The binder covered a largely nonpolar surface of 6-phosphogluconate phosphatase: an alanine-rich helix bearing glutamates, the loop leading into it, and a neighbouring patch of proline, leucine and phenylalanine. All structures and outcomes here were computed, not measured.

Target sequence: MPAKPLIIFDCDGVLVDSEPISLAVLREALATEGISICDEDARRLFLGRSLATMLAIVKDDYGATLGDGFLEGLRRDLYARFRAELKPTHGIAAAWAELEAAGYAFCVASSSQPERIRLSLEIAGLLPLFAPPIFSASMVENGKPAPDLFLFAAGRMNRQPEECLVIEDSAAGISAAKAAGMRVFAYLGATHARSPGYRDQIAALHPDLMFDAMDNLVQRAAKV

Starting minibinder, 63 residues long: MKEKIIEFLQEILSVLKDLLEDGVYFASDVDSDEDRKIIYKILYIIVRLYKFFRRLLEEVEEE

The predicted pose of the binder on its target:
């Protein structure tokens, strides 16, 4: 009988419904700098992308170089907005209780800085209720779509890649999991995943499963 | 009967799951850190009860 896999959860768009908030805060911050980008263009340009990529796009496409003061203000505004608005992914706390009761090991691996991850998990109740191991892209050399973060998490949890199951919502994250030699389920229940064409884009990456509700995650994981 | 015990345990687990989800969502809406901590203490007990009854259900089903 195969052992129960280590389940590696992405944070944004999987554990918390954070992407609409992050995009709104970014648009507001750019507007303060005189850079007006409509909601549709901001989604196309920035959704799911790193801060470094966003800065490069702003420089290359809008001719503006944003300093460290901008980034500090953005982070401050984002965290304030998270405290006011961030919601847990529907069904995730129950799914984690079910996983824990069934004897699964699980952890969090996110592109975000450790402080952001911990704040998100605190607001979602996942940190105080479960205290999962947390791994950040800041702990590795190359972020998603490179496999480094997921391989790092597996190594720290004493598991081989073929013993791991990744839960992701993004193209970069699905690509990272596949590059790591891990099975990956694509969660499509987040607000940003409802955008036209998003499901087709994710399907083209051939995740091992696509699902849109955390209900029955334990049963799905048992079939891996 | 054993079948009725299984049904009762499944009902308990369903209620505990609903309480956990409703409680976490409620806590995410609370402004006060101190009030949120109280809610999490309650929810932590609910998680422990869920694990207990889940183990008990598995024992009954394996017989």
């Amino acid at each position: 009988m195969p052992a129960k896999p280590l389940i590696i959860f992405d944070c944004d768009g999987v554990l918390v419904d954070s992407e609409p908030i992050s995009l709104a805060v970014l648009r507001e911050a750019l507007a303060t700098e005189g850079i007006s980008i409509c909601d549709e263009d901001a989604r196309r340009l920035f959704l799911g992308r790193s801060l470094a990529t966003m800065l490069a796009i702003v420089k290359d496409d809008y001719g503006a170089t944003l300093g460290d003061g901008f980034l500090e203000g953005l982070r401050r505004d984002l965290y304030a907005r998270f405290r006011a608005e961030l919601k847990p992914t529907h069904g995730i706390a129950a799914a984690w209780a079910e996983l824990e009761a069934a004897g699964y090991a699980f952890c969090v691996a996110s592109s975000s800085q450790p402080e952001r991850i911990r704040l998100s998990l605190e607001i979602a109740g996942l940190l105080p209720l479960f205290a999962p191991p947390i791994f950040s892209a800041s702990m590795v050399e190359n972020g998603k779509p490179a496999p480094d973060l997921f391989l790092f998490a597996a190594g720290r949890m004493n598991r081989q890649p073929e013993e791991c199951l990744v839960i992701e919502d993004s193209a970069a994250g699905i690509s990272a999991a596949k590059a790591a030699g891990m099975r990956v389920f694509a969660y499509l229940g987040a607000t940003h995943a409802r955008s036209p064409g998003y499901r087709d884009q994710i399907a083209a990456l051939h995740p091992d499963l696509m699902f849109d509700a955390m209900d029955n995650l334990v049963q799905r994981a048992a079939k891996v | 009967m054993k079948e009725k015990i299984i049904e009762f345990l499944q009902e308990i687990l369903s209620v505990l799951k609903d309480l956990l989800e409703d409680g976490v969502y409620f806590a995410s809406d609370v402004d006060s850190d101190e009030d949120r901590k109280i809610i999490y203490k309650i929810l932590y007990i609910i998680v422990r009860l869920y694990k207990f009854f889940r183990r008990l259900l598995e024992e009954v089903e394996e017989e």

The binder's first helix lay along the target from Lys87 to Glu98. Its second helix reached from the target's Glu122–Phe130 stretch across to Ala101. Each step changed the running best, which at first was the starting design.

## Step 1: Glu21Asn

Glu21Asn, in the binder's first helix, came out ahead in the prediction and became the running best. The glutamate had hydrogen-bonded to the backbone of target Gly91, Ala93 and Ala94. Asparagine kept the bond to Ala94 and still rested against Gly91 and Ala94. The contacts alone did not explain the gain, though a neutral amide may cost less to withdraw from water.

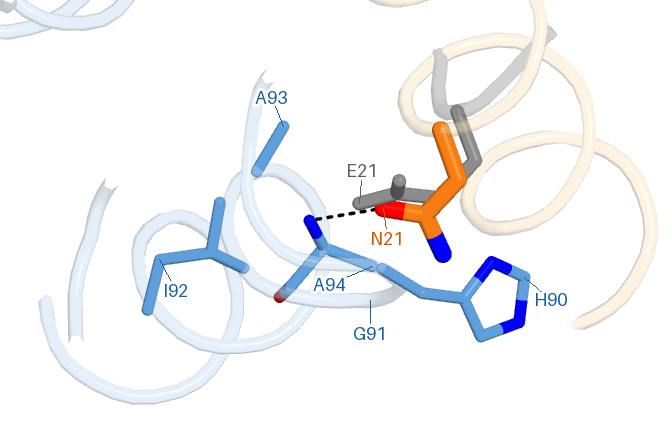
Glu21Asn, with the old side chain in gray, the new one in orange, and target residues His90 to Ala94 in blue. Here and below, any dashes link polar atoms that lie close in one sampled model; the text follows the consensus of the predictions, so the two can differ.

## Step 2: Leu43Asn

Leu43Asn, in the second helix, came out far behind and was dropped. Both side chains touched target Leu129, but nearby the binder's Tyr40 lost its contact with target Gly125, as did Val47 with target Phe130. A polar amide probably suited this greasy patch poorly.

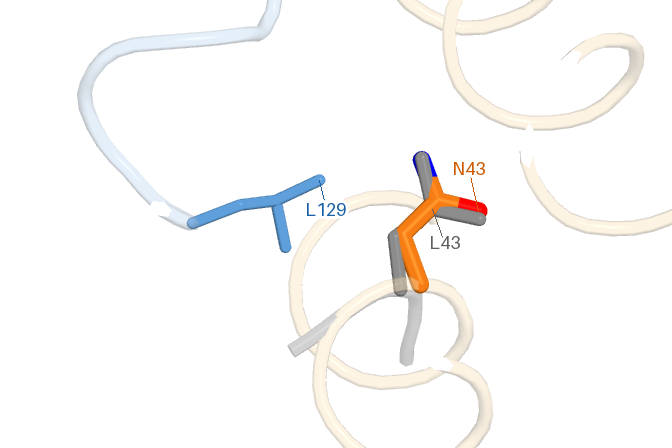
Leu43Asn beside target Leu129.

## Step 3: Asn21Glu and Lys51Tyr

Together, Asn21Glu and the second-helix substitution Lys51Tyr put the design far behind in the prediction. Glu21 regained its backbone hydrogen bonds, while Tyr51 replaced a salt bridge to target Glu100 with a hydrogen bond. Undoing the earlier gain and losing the charge pair may both have contributed. Neither substitution was kept.

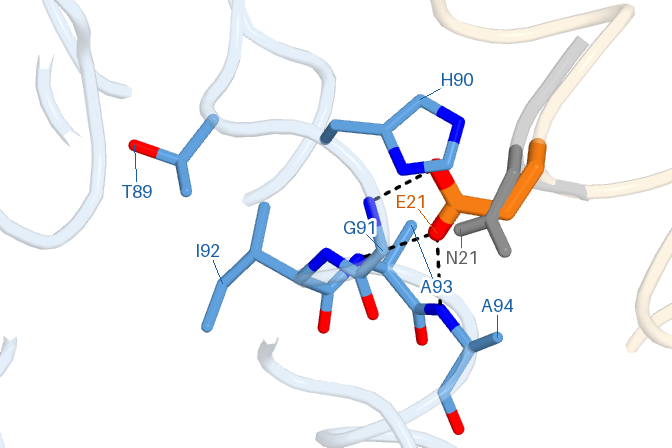
Asn21Glu beside target residues Thr89 to Ala94.

## Step 4: Tyr25Gln and Ser28Pro

Tyr25Gln with Ser28Pro, late in the first helix, came out about level, so the running best stood. The old residues had both engaged target Lys87. Gln25 hydrogen-bonded to that loop and lay against its Pro88 and His90, while Pro28 met target Ile123. Proline's tendency to disturb helices may have offset the new contacts.

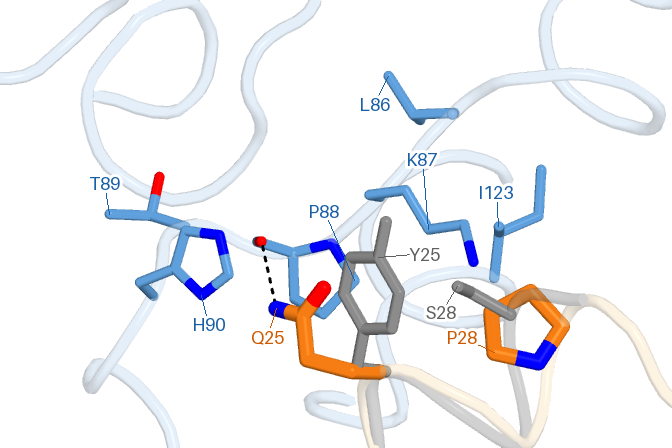
Tyr25Gln and Ser28Pro with target Leu86 to His90 and Ile123.

## Step 5: Val47Ile

The prediction hardly moved for Val47Ile, in the middle of the second helix, and valine stayed. Isoleucine preserved the contacts with target Leu129 and Phe130 and also reached Ala97. The site apparently had room for a slightly larger hydrophobic group without rewarding it.

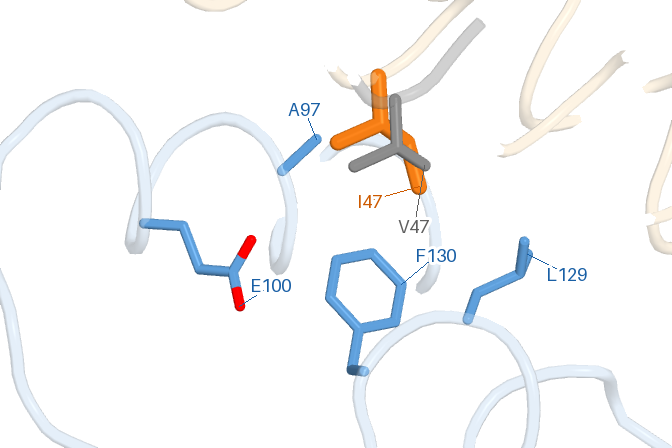
Val47Ile among target Ala97, Glu100, Leu129 and Phe130.

## Step 6: Met1Ser

Met1Ser, at the binder's amino terminus, finished about even with the running best and was not adopted. Neither residue made lasting contact with the target, which probably explained the indifference.

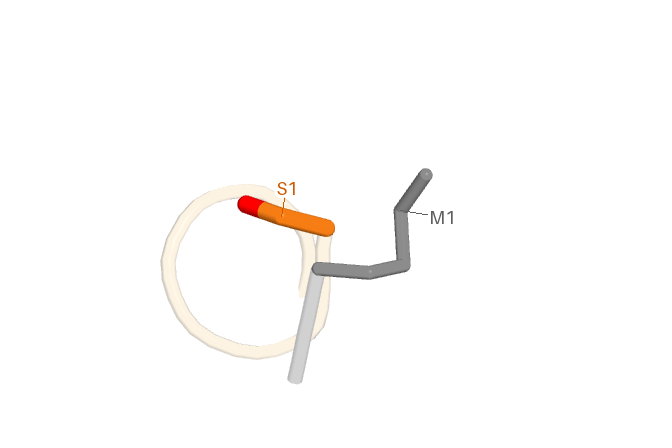
Met1Ser, with no target residue near enough to be drawn.

## Step 7: Asn21Leu, Tyr40Arg and Leu43Phe

Asn21Leu, Tyr40Arg and Leu43Phe, spread over both helices, came out far behind and were discarded. Asn21 and Tyr40 had hydrogen-bonded to the target's backbone, and Leu43 had leaned on target Leu129. The variant could not be placed reliably on the target, so its contacts were unknown and no single substitution could be blamed.

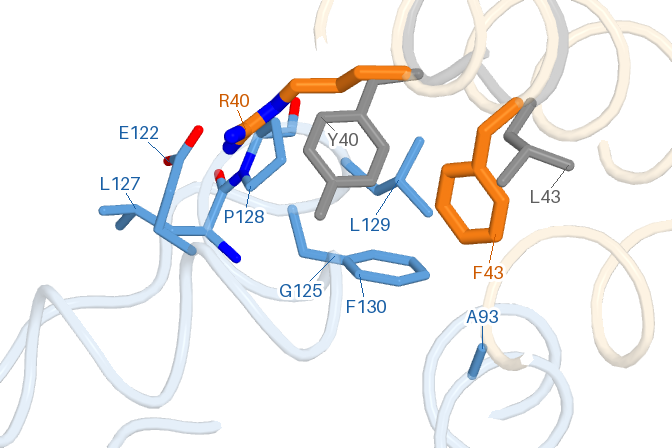
Tyr40Arg and Leu43Phe, overlaid on the earlier design's pose, near target Glu122, Gly125, Pro128, Leu129 and Phe130.

## Step 8: Tyr50Trp

With Tyr50Trp, in the second helix, the design fell far behind in the prediction, and tyrosine remained. Both rings covered target Ala97, Glu98 and Ala101. However, the binder's Lys17 stopped packing against target Glu98, and Lys51 against target Ala101, suggesting that the bulkier indole displaced its neighbours.

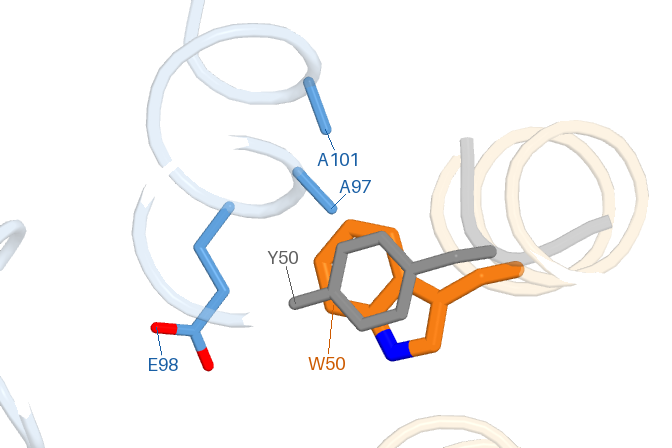
Tyr50Trp against target Ala97, Glu98 and Ala101.

## Step 9: Ser28Ala and Tyr44Arg

Ser28Ala in the first helix and Tyr44Arg in the second came out roughly level and were not carried forward. Alanine gave up serine's hydrogen bond to target Lys87 and only grazed the surface. Arginine, like tyrosine, lay on target Leu129, and it added a hydrogen bond to the backbone of Pro128. The effects may have cancelled, or both may have been small.

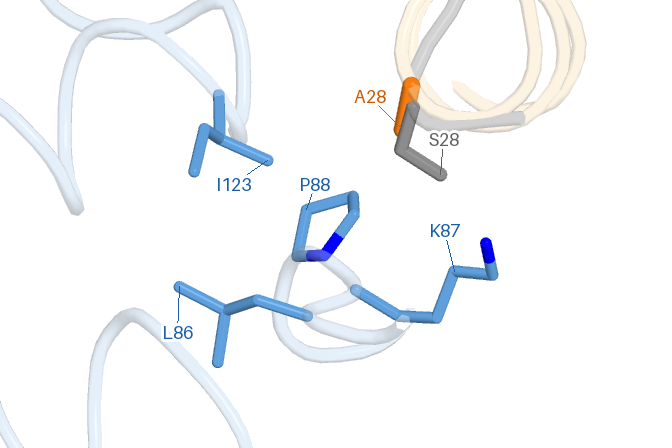
Ser28Ala near target Leu86, Lys87, Pro88 and Ile123.

## Step 10: Val24His, Ser28Asp and Arg54Leu

The combination of Val24His, Ser28Asp and Arg54Leu came out behind, leaving the running best unchanged. In the first helix, His24 kept valine's contact with target Pro88 but lost Ala93, and Asp28 let go of target Lys87. Late in the second, Leu54 still touched target Ala101 and added Glu98. The binder's Asn21 also lost its backbone bond to target Ala94, so the first helix may have been less well seated.

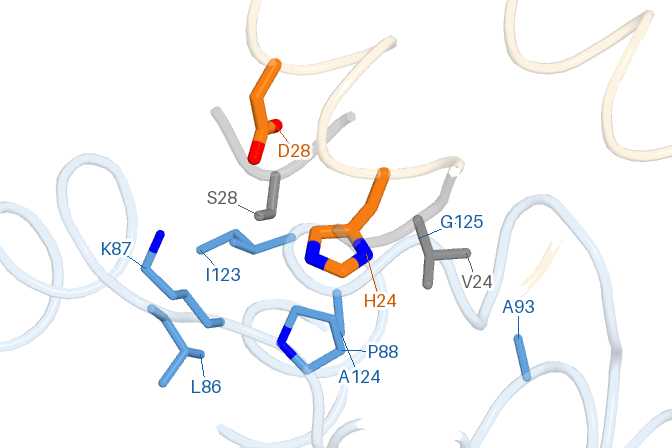
Val24His and Ser28Asp near target Lys87, Pro88, Ala93 and Ile123.

## Step 11: Lys17Asp

Lys17Asp, in the first helix, landed far behind in the prediction and was rejected. Lysine had formed a salt bridge with target Glu98. Aspartate still touched target Ala94 but put a negative charge beside that glutamate, most likely turning attraction into repulsion.

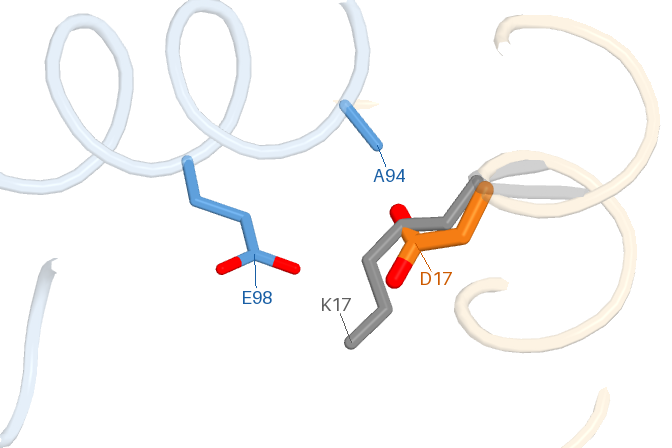
Lys17Asp beside target Ala94 and Glu98.

## Step 12: Tyr25Asp and Asp29Tyr

Tyr25Asp and Asp29Tyr, a swap within the first helix, came out behind and were set aside. Target Lys87 had been held by both the Tyr25 ring and a salt bridge from Asp29. Afterwards Tyr29 supplied packing, but Asp25 found no stable partner. The acid seemed poorly placed to replace the lost polar contact.

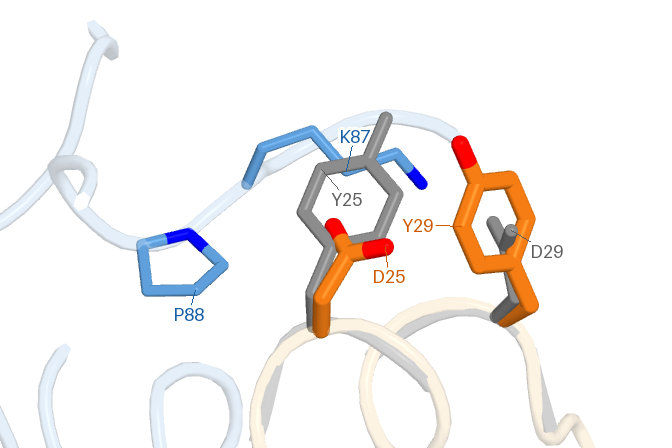
Tyr25Asp and Asp29Tyr near target Lys87 and Pro88.

## Step 13: Asn21Ser, Val24Ile and Val47Ala

Asn21Ser, Val24Ile and Val47Ala left the design far behind, and none was retained. Ser21 only brushed target Gly91 and Ala94, Ile24 shifted from target Ala93 toward Ala124 and Gly125, and Ala47 fell short of target Leu129 and Phe130. The salt bridge from binder Lys51 to target Glu100 also vanished. Shorter side chains plausibly loosened the fit of both helices, although the effects could not be separated.

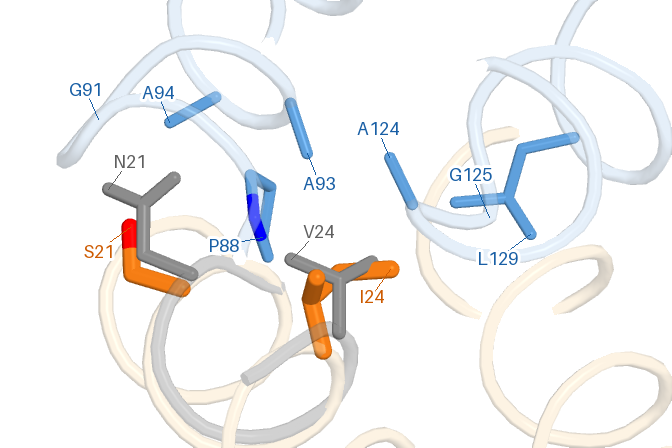
Val24Ile and Asn21Ser near target Pro88, Gly91, Ala93, Ala94 and Ala124.

## Step 14: Val24Ala

On its own, Val24Ala came out behind in the prediction, so valine stayed. It had nestled against target Pro88 and Ala93, which alanine scarcely reached. Valine's branched side chain probably filled a space beneath the first helix that a methyl group left open.

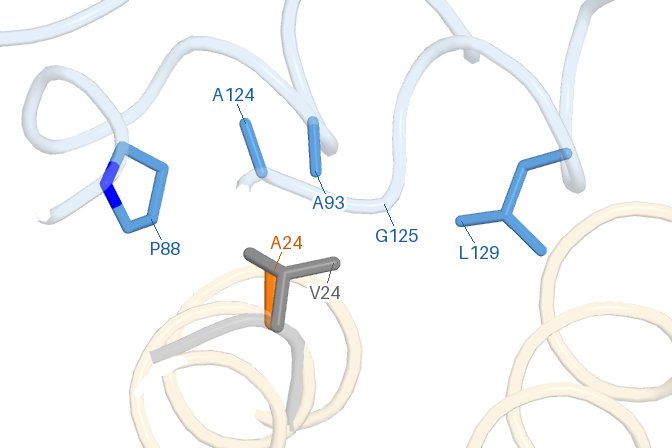
Val24Ala near target Pro88, Ala93 and Ala124.

## Step 15: Asp29Ser and Arg54His

Asp29Ser with Arg54His came out ahead, and both entered the running best. Serine replaced the salt bridge to target Lys87 with a hydrogen bond, so a neutral partner seemed sufficient there. Histidine extended arginine's contact with target Ala101 to Ala102. Its compact ring may have suited these small nonpolar residues, but the gain belonged to the pair.

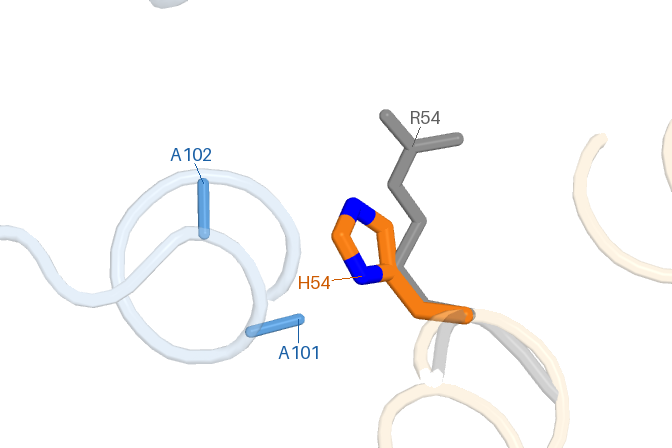
Arg54His beside target Ala101 and Ala102.

## Step 16: Leu19Ile, Tyr40Leu and Tyr44Arg

Leu19Ile, Tyr40Leu and Tyr44Arg moved the design ahead in the prediction, and all were kept. Position 19, in the first helix, had no lasting target contact before or after. Leu40 still touched target Pro128 but gave up tyrosine's hydrogen bonds to the backbone of Glu122 and Ile123, which the binder's Arg36 took over. Arg44 maintained the contact with target Leu129, and binder Ser28 settled against target Ile123. Sharing packing and hydrogen bonding between Leu40 and Arg36 may have helped, though no substitution was tested alone.

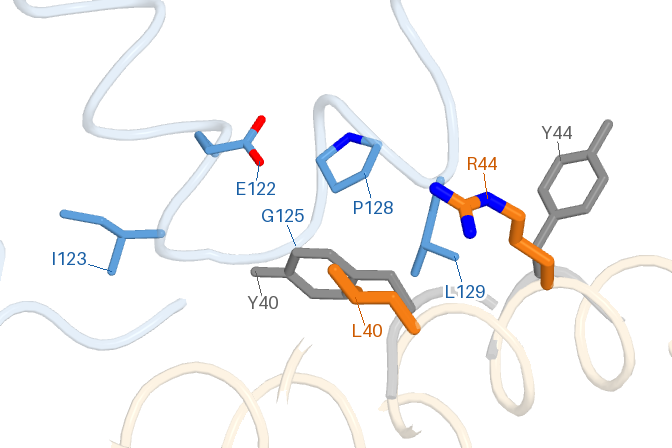
Tyr40Leu and Tyr44Arg with target Glu122, Ile123, Gly125, Pro128 and Leu129.

## What the predictions favored

The design from step 16 was the best overall, coming out far ahead of the start with a confidently predicted interface. It carried Leu19Ile, Glu21Asn, Asp29Ser, Tyr40Leu, Tyr44Arg and Arg54His.

Final sequence: MKEKIIEFLQEILSVLKDILNDGVYFASSVDSDEDRKIILKILRIIVRLYKFFHRLLEEVEEE

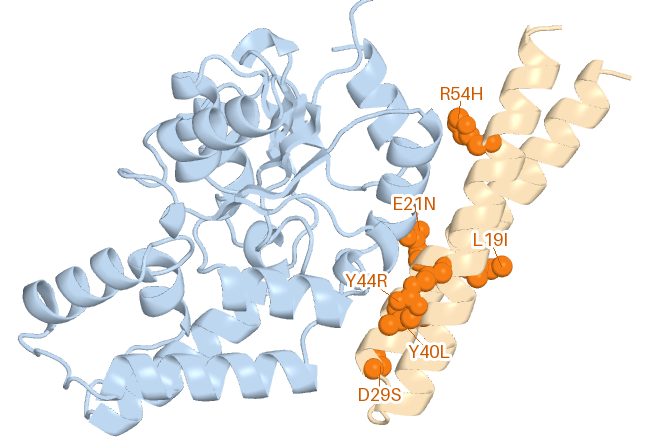
The final complex, with the target in pale blue, the binder in pale orange and side chains that differ from the start as orange spheres.

On the binder's first helix, the predictions favored a positive charge at position 17 facing target Glu98, asparagine at 21 for the backbone of target Ala94, and valine at 24 against target Pro88 and Ala93. On the second, they favored aliphatic residues at 43 and 47 over target Leu129 and Phe130, and tyrosine at 50 along the alanine-rich helix. Less directly, combined substitutions supported Lys51 opposite target Glu100, His54 over target Ala101 and Ala102, and Leu40 on target Pro128 with binder Arg36 bonding to the nearby backbone.

The clearest things to avoid in the binder were an acid at 17, a polar amide at 43, tryptophan's bulk at 50 and too small a side chain at 24. Predicted binding was best with closely fitting nonpolar groups in the middle of the interface, bordered by complementary charges and hydrogen bonds to the target's exposed backbone.